# Designing a minibinder against OsmC

The target is the osmotically inducible protein OsmC from Archaea, and the sequence used may represent one domain of it.

Target sequence: MNISASLRFDRESGMVTMDADKNSVSIYNNLSNNRNSYSPNQMLLLAMGSCASADVLSILTKMHQDFTDFRLKLDGERFDSDPMVLKSVDFKFDISGQMAAENVQKAIDLTLSKYCSATILARLAGTNVTYSLTINQKTVFSEHTPPPVDKNPFTDSGNSAK

Starting binder, 73 residues: SWEPKENLSDEELEALFSDPDFMRSVEEAIDRGEVSPDAVIAFLEAEHALRRGMGEEMAESARLFFRLVRDAS

Computed backbone of the complex, before any changes:
Amino acid sequence: MNISASLRFDRESGMVTMDADKNSVSIYNNLSNNRNSYSPNQMLLLAMGSCASADVLSILTKMHQDFTDFRLKLDGERFDSDPMVLKSVDFKFDISGQMAAENVQKAIDLTLSKYCSATILARLAGTNVTYSLTINQKTVFSEHTPPPVDKNPFTDSGNSAK
Amino acid sequence: SWEPKENLSDEELEALFSDPDFMRSVEEAIDRGEVSPDAVIAFLEAEHALRRGMGEEMAESARLFFRLVRDAS
């Protein structure tokens, strides 16, 4: 399956998405006059978080865990040396509703090990991914390590060798 | 309705989870809230393993699914 995205430099806005059928997004660039857009690395975190959230919300719905509010904060750390790649990310889930903590944990574990392609890509590259869970303003746990990534599509059946 | 099928062979379980009528019946029961949260997870894991060609993992998750459905009855 093929996907595509396009960017244009705009002096006033930064790097701006070019799909006329979609809401535009402006991304920070140090040569533009707009200093308020998300940086490329923040956009990477948001891509991982939005991908994970889609799977978690779908699984919670199938489990009939009734959420009334869902928030996700991603706290990333980069290596101190260039090119300062993403060393670690903690996914801080903050959920309100009628749900069992055990069930929410199972939904997140399935998501981060098997379903969330953006996060799995980072984990296969060596980024240390953890998650923290708060339900109804009570912290259940912090910086929990999800199960290992299930299968590596770059090395597994289907002959995806480089 | 699904009778407990955890005693099927790996190949029989693979054929069953490849059957669109069976899969649709499970998905409809999930939507109606008739499948426990743990059984939902086991079903999703079996489906994922089948799509990835992971026959042993699929069979293990499928057997767990049927056990959880039986134990909830």

The target's site combines helices and loops. Its helices offer nonpolar surface at Ile59, Met63, Leu110 and Tyr115, along with the charged Lys62, Lys106 and Lys114, while its loops supply His64, Asp150 and Lys151. The starting binder lays its third helix across this site and meets the target's His64 with its second helix and the following loop.

All structures are computed, and the effect of each change is inferred from prediction rather than measured. Each variant alters the binder and is compared with its parent, the best design so far.

## 1. Positions 15 and 27

With alanine 15 to arginine and glutamate 27 to aspartate, the modelled complex seems more tightly bound. Neither position touches the target steadily, before or after. Elsewhere, binder Arg52 gains a hydrogen bond to the backbone of target Asn152, though the contacts do not explain how. Both changes are carried forward.

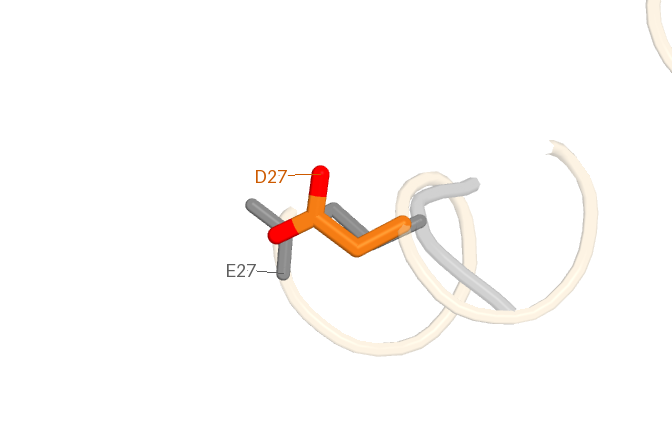
Glutamate 27 to aspartate, with the old side chain gray and the new one orange; target residues, blue in close-ups, are too distant to appear here. In every panel, a dashed line is a polar contact in that particular model; the discussion ignores those that don't recur across predictions.

## 2. Positions 45 and 48

With glutamate 45 to glutamine and histidine 48 to aspartate, the binder is predicted to grip far worse. In the parent, Glu45 only grazes target Leu110 and Lys114, while His48 rests against target Lys114 and Tyr115. The variant cannot be placed reliably. A short carboxylate may be a poor substitute for the histidine ring, but the two changes are not separated. The parent stays.

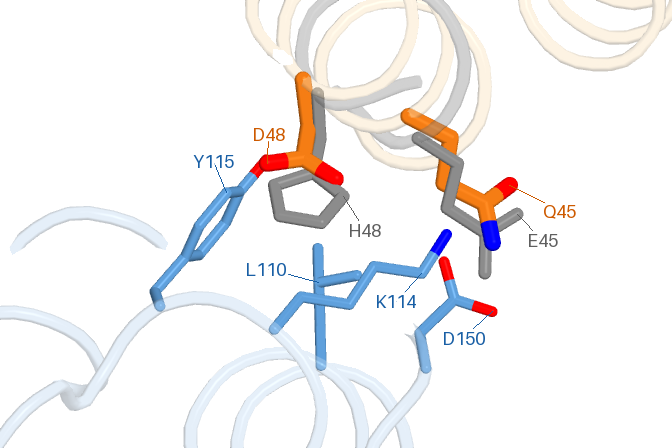
Histidine 48 to aspartate and glutamate 45 to glutamine, beside target Leu110, Lys114, Tyr115 and Asp150.

## 3. Positions 50 and 54

Predicted binding with leucine 50 to phenylalanine and methionine 54 to arginine improves. Leu50 hardly reaches target Asn159, whereas Phe50 lies against it and makes a backbone hydrogen bond. Met54 simply contacts target Lys151; Arg54 keeps that contact, hydrogen bonds to the lysine's backbone and forms a salt bridge with target Asp150. Binder Arg52 also gains hydrogen bonds to target Thr155.

Arginine plausibly suits this loop because its long stem can pack while its charged tip engages carboxylate and carbonyl oxygens. Either change may contribute, and both enter the new parent.

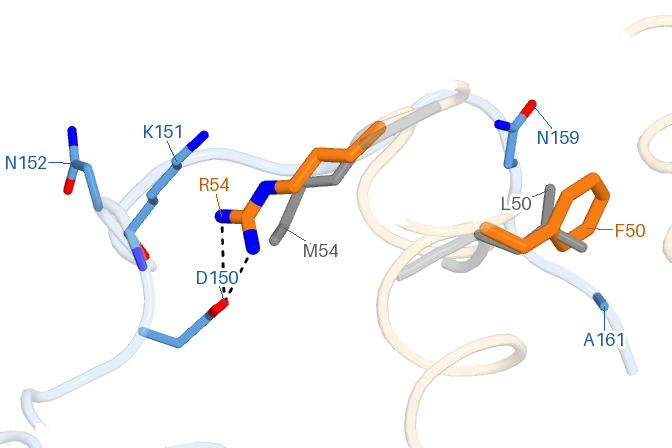
Methionine 54 to arginine and leucine 50 to phenylalanine, near target Asp150, Lys151 and Asn159.

## 4. Positions 40 and 47

With valine 40 to isoleucine and glutamate 47 to glutamine, the computed complex seems much more loosely bound. Position 40 still meets target Lys62 and Met63, and position 47 has no steady contact either way. However, binder Asp31 loses its backbone hydrogen bond to target His64, and binder Leu44 leaves target Lys62. The extra methyl group may nudge the surfaces apart. Neither change is kept.

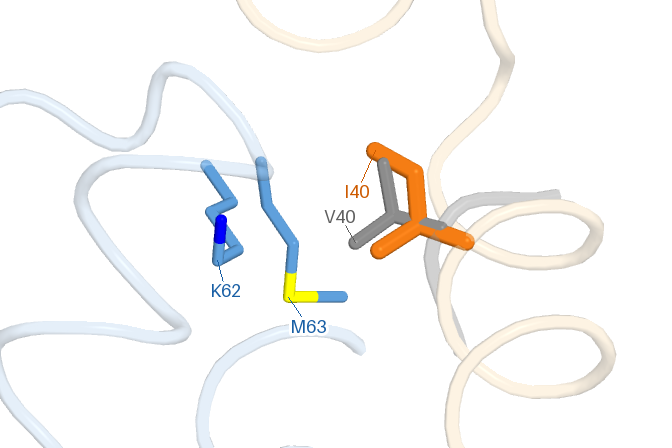
Valine 40 to isoleucine, beside target Lys62 and Met63.

## 5. Positions 41 and 50

With isoleucine 41 to valine and phenylalanine 50 to leucine, the binder's predicted grip is worse. Position 41 retains target Lys106 but trades Met63 for Leu110. Leu50 gives up target Asn159 and merely brushes Ser160. Binder Leu44 loses packing and Glu57 its salt bridge, although Glu45 gains one. The smaller side chains probably fill the interface less well, and both are dropped.

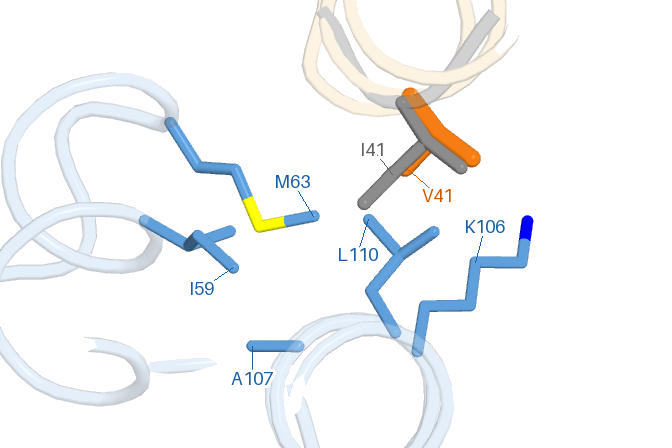
Isoleucine 41 to valine, among target Met63, Lys106 and Leu110.

## 6. Positions 51 and 57

Modelled binding with arginine 51 to lysine and glutamate 57 to methionine worsens. Where Arg51 makes only glancing contacts, Lys51 meets target Ala161 and bonds backbone to backbone with target Asn159. But neutral Met57 cannot keep the salt bridge to target Lys151, and binder Arg52 loses a hydrogen bond to target Thr155. These losses apparently outweigh the gains, and the parent stands.

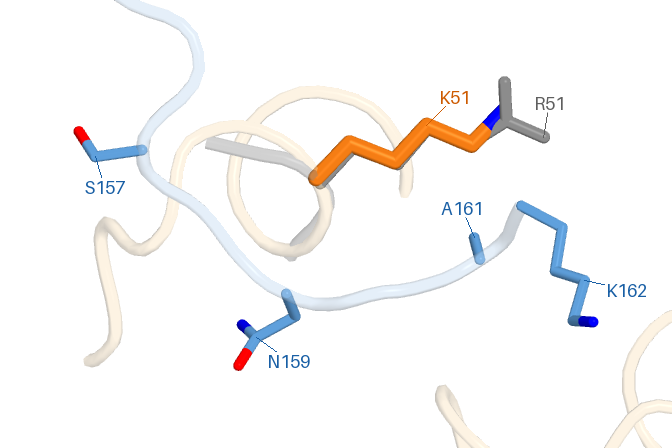
Arginine 51 to lysine, near target Ser157, Asn159 and Ala161.

## 7. Positions 31 and 54

With aspartate 31 to glutamate and arginine 54 to proline, the predicted complex is far looser. Position 31 keeps its backbone hydrogen bond to target His64. Pro54 abandons target Asp150 and Lys151 and only skims Asn159, while binder Arg52 loses target Thr155. Proline has no charge, donates no hydrogen bond and restricts the backbone, so it may disturb this binder loop. The variant is set aside.

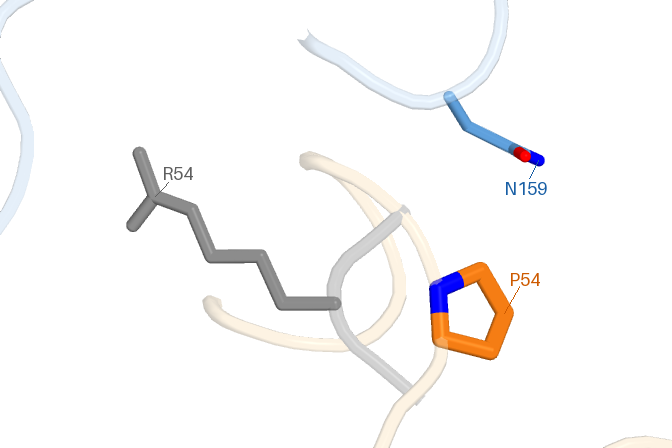
Arginine 54 to proline near target Asn159, with the old binder laid onto the new pose.

## 8. Positions 30 and 38

With isoleucine 30 to tyrosine and aspartate 38 to glutamate, the binder is expected to grip less well. Tyr30 preserves the contacts with target Lys62 and His64. Glu38 escapes the like charge of target Glu102 but loses the salt bridge to target Lys106, suggesting that the placement of a charge matters. Binder Asp31 and Leu44 also lose contacts. The parent remains.

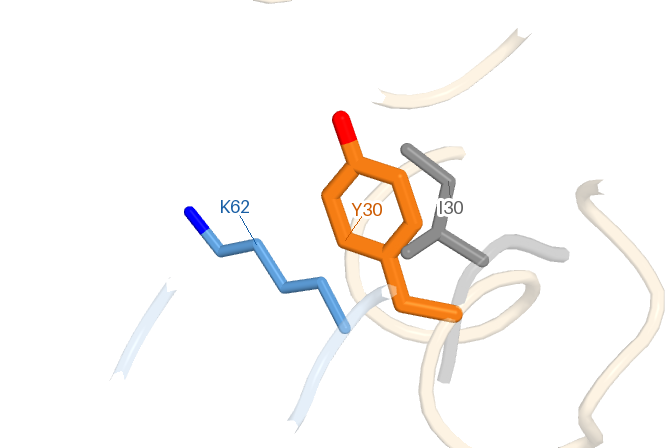
Isoleucine 30 to tyrosine, beside target Lys62.

## 9. Positions 54 and 58

Computed binding with arginine 54 to glutamine and methionine 58 to alanine weakens. Gln54 still leans on target Lys151, but lacks the bond to its backbone and the salt bridge to target Asp150. Binder Phe50 and Arg52 lose contacts too. Position 58 has no steady target contact in either form, making arginine's lost charge and reach the likelier cause. Both changes are discarded.

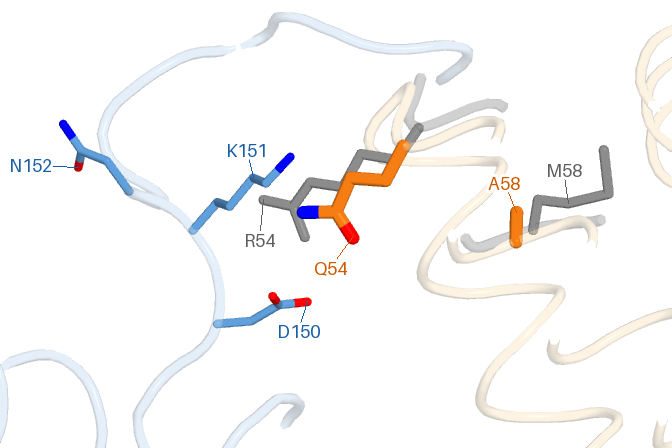
Arginine 54 to glutamine and methionine 58 to alanine, with target Asp150, Lys151 and Asn152.

## 10. Positions 31 and 37

With aspartate 31 to asparagine and proline 37 to asparagine, the modelled complex seems far less tightly bound. Both positions keep their target partners: His64 for the first, Met63 and Asn103 for the second. Yet binder Val40 and Leu44 come away from target Lys62, and binder Arg52 loses a hydrogen bond. The local contacts do not explain so large a drop. The parent is retained.

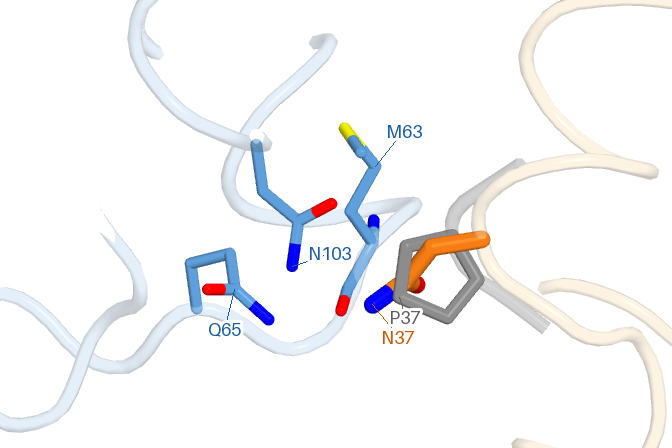
Proline 37 to asparagine, near target Met63, Gln65 and Asn103.

## 11. Positions 41 and 45

With isoleucine 41 to leucine and glutamate 45 to aspartate, the binder's modelled grip is much worse. Leu41 still contacts target Met63 and Lys106, and Asp45 turns a faint contact with target Lys114 into a salt bridge. Farther along, binder Phe50 loses its packing against target Asn159, and binder Arg52 its bonds to target Thr155. A new salt bridge need not improve the whole interface. Neither change survives.

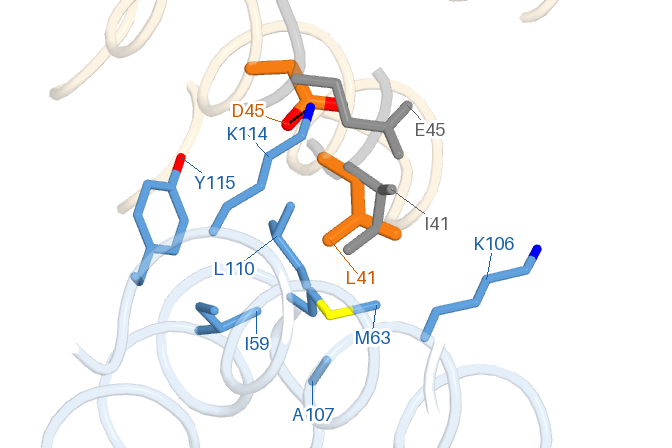
Isoleucine 41 to leucine and glutamate 45 to aspartate, with target Met63, Lys106, Leu110 and Lys114.

## 12. Positions 40 and 48

Predicted binding with valine 40 to glutamine and histidine 48 to aspartate worsens sharply. The parent's Val40 sits against target Lys62 and Met63, and its His48 against target Lys114, Tyr115 and Asp150. No dependable pose emerges for the variant. That target aspartate could repel Asp48, which would also fit variant 2, but polar Gln40 may share the blame. The parent stays.

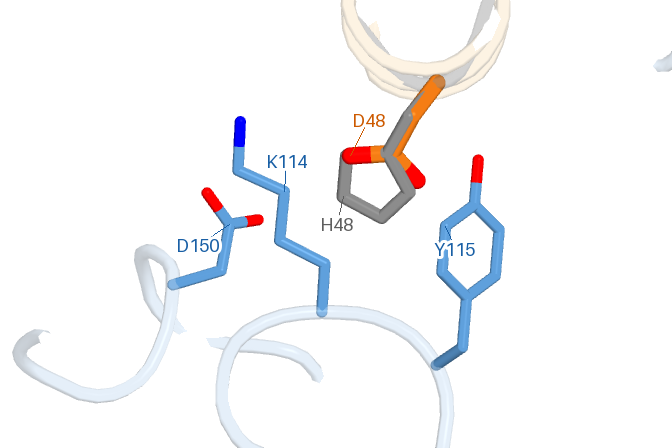
Histidine 48 to aspartate near target Lys114, Tyr115 and Asp150, with the variant laid onto the parent's pose.

## 13. Positions 44 and 54

With leucine 44 to valine and arginine 54 to phenylalanine, the computed complex seems far looser, and its arrangement is uncertain. The parent's Leu44 nestles among target Ile59, Lys62 and Leu110. Valine is probably too short to do likewise, while phenylalanine cannot reproduce arginine's polar bonds to target Asp150 and Lys151. Both changes are dropped.

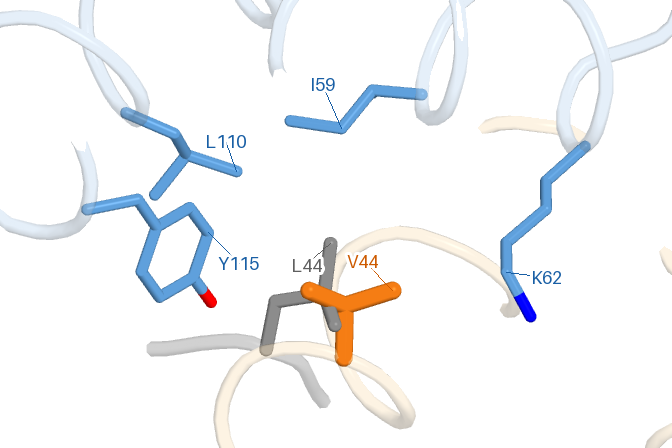
Leucine 44 to valine, among target Ile59, Lys62, Leu110 and Tyr115.

## 14. Positions 50 and 52

With phenylalanine 50 to histidine and arginine 52 to threonine, the binder is predicted to grip much less well. His50 loses target Asn159 and finds no steady partner. Thr52 replaces the bonds to target Asn152 and Thr155 with a backbone hydrogen bond to target Lys151. Binder Glu57 loses its salt bridge as Glu45 gains one. The smaller residues seem less able to span this target loop, and the parent stands.

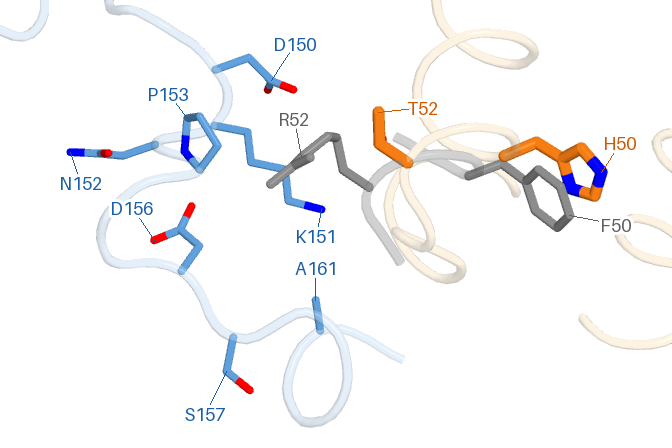
Arginine 52 to threonine and phenylalanine 50 to histidine, near target Lys151, Asn152, Pro153 and Ser157.

## 15. Positions 44 and 45

Modelled binding with leucine 44 to phenylalanine and glutamate 45 to methionine declines. Phe44 keeps target Ile59 and Lys62 and lies against Ser58 and Tyr115, but loses Leu110 and the backbone bond to Tyr115. Met45 settles onto target Leu110 and Lys114, which glutamate only grazes.

The pose shifts, however: binder Ile30, Asp31 and Gly33 lose their backbone bonds to target His64, which binder Asp27 engages instead. Added bulk may force this movement. The variant is not kept.

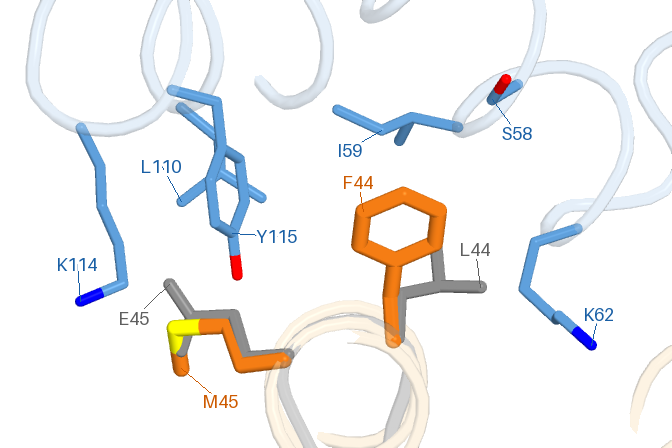
Leucine 44 to phenylalanine and glutamate 45 to methionine near target Ile59, Leu110 and Tyr115, with the old binder laid onto the new pose.

## 16. Positions 40 and 41

With valine 40 to aspartate and isoleucine 41 to lysine, the predicted complex is much more loosely bound, with no trustworthy placement. In the parent, both side chains cover target Met63, with Val40 also meeting target Lys62 and Ile41 target Lys106. Burying charges against methionine is probably costly, and the new lysine may be repelled by the target's. The parent remains.

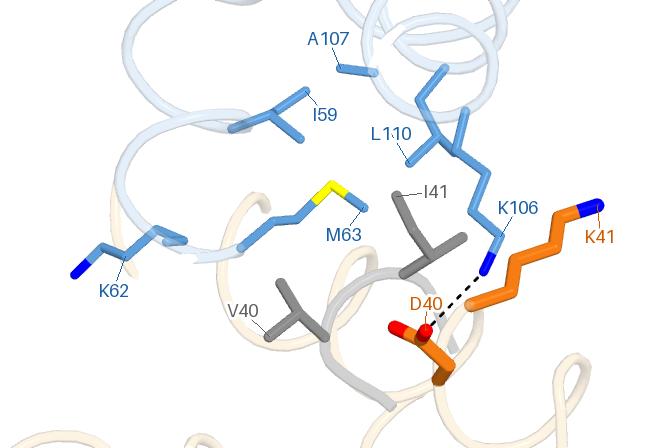
Isoleucine 41 to lysine and valine 40 to aspartate, with target Lys62, Met63 and Lys106.

## 17. Positions 30 and 57

With isoleucine 30 to methionine and glutamate 57 to aspartate, the binder's computed grip is far worse. Met30 maintains the contacts with target Lys62 and His64. Asp57 keeps its charge but loses the salt bridge to target Lys151, presumably because it is a carbon shorter. Binder Phe50 and Arg52 also lose contacts along that target loop. Neither change is adopted.

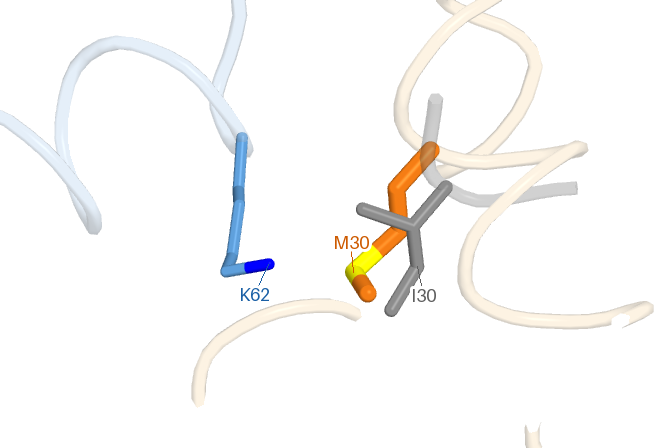
Isoleucine 30 to methionine, beside target Lys62.

## 18. Positions 33 and 38

Expected binding with glycine 33 to glutamine and aspartate 38 to asparagine falls steeply. Gln33 touches target His64 without glycine's backbone hydrogen bond, and Asn38 reduces the salt bridge with target Lys106 to a hydrogen bond. Binder Glu57 loses its salt bridge too. Glycine may permit a turn that glutamine resists, though the lost charge could matter as much. The parent is retained.

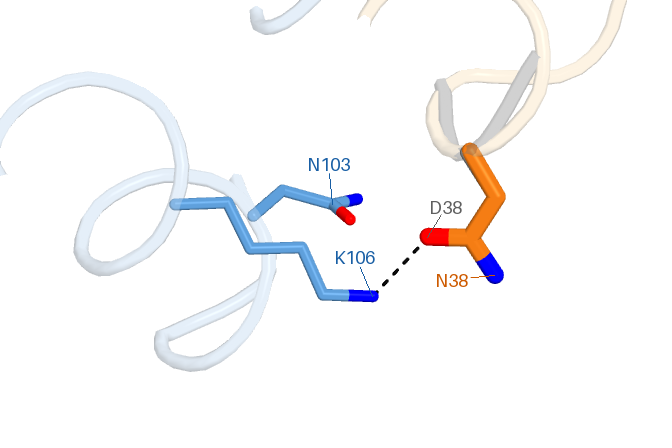
Aspartate 38 to asparagine, near target Asn103 and Lys106.

## 19. Positions 37 and 40

With proline 37 to serine and valine 40 to leucine, the modelled complex seems more loosely bound. Ser37 keeps target Met63 and now hydrogen bonds to target Asn103, while Leu40 keeps valine's partners. Binder Leu44, however, loses target Ile59 and Lys62. As in variant 4, a larger residue at position 40 may prop the helix away. Both changes are discarded.

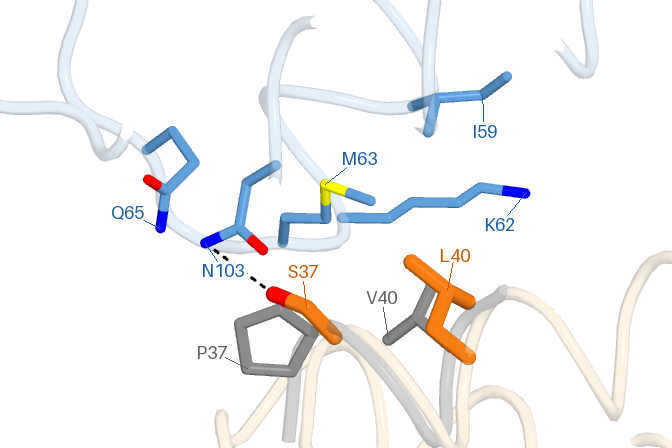
Proline 37 to serine and valine 40 to leucine, with target Ile59, Lys62, Met63 and Asn103.

## What the target wants

The best design is variant 3, which carries Arg15, Asp27, Phe50 and Arg54. It is predicted to bind far better than the start, with a confidently modelled interface.

Final sequence: SWEPKENLSDEELERLFSDPDFMRSVDEAIDRGEVSPDAVIAFLEAEHAFRRGRGEEMAESARLFFRLVRDAS

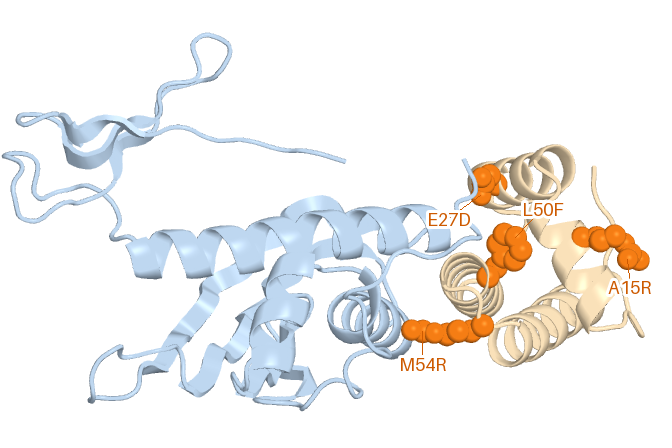
The final complex, with the target pale blue, the binder pale orange and side chains that differ from the start as orange spheres.

Because the changes come in pairs, preferences at single positions are inferences. Against the target's helices, the predictions favor closely fitted nonpolar side chains at binder Pro37, Val40, Ile41 and Leu44, followed by the ring of His48. Nearby, they favor binder Asp38 paired with target Lys106, and backbone hydrogen bonds from binder Ile30, Asp31 and Gly33 to target His64.

Along the target loop from Asp150 to Asn159, they favor reach: an aromatic ring at binder position 50, arginines at 52 and 54, and glutamate at 57. They disfavor shortening these side chains, putting charge into the nonpolar patch, placing aspartate at 48, enlarging position 40 or resizing position 44.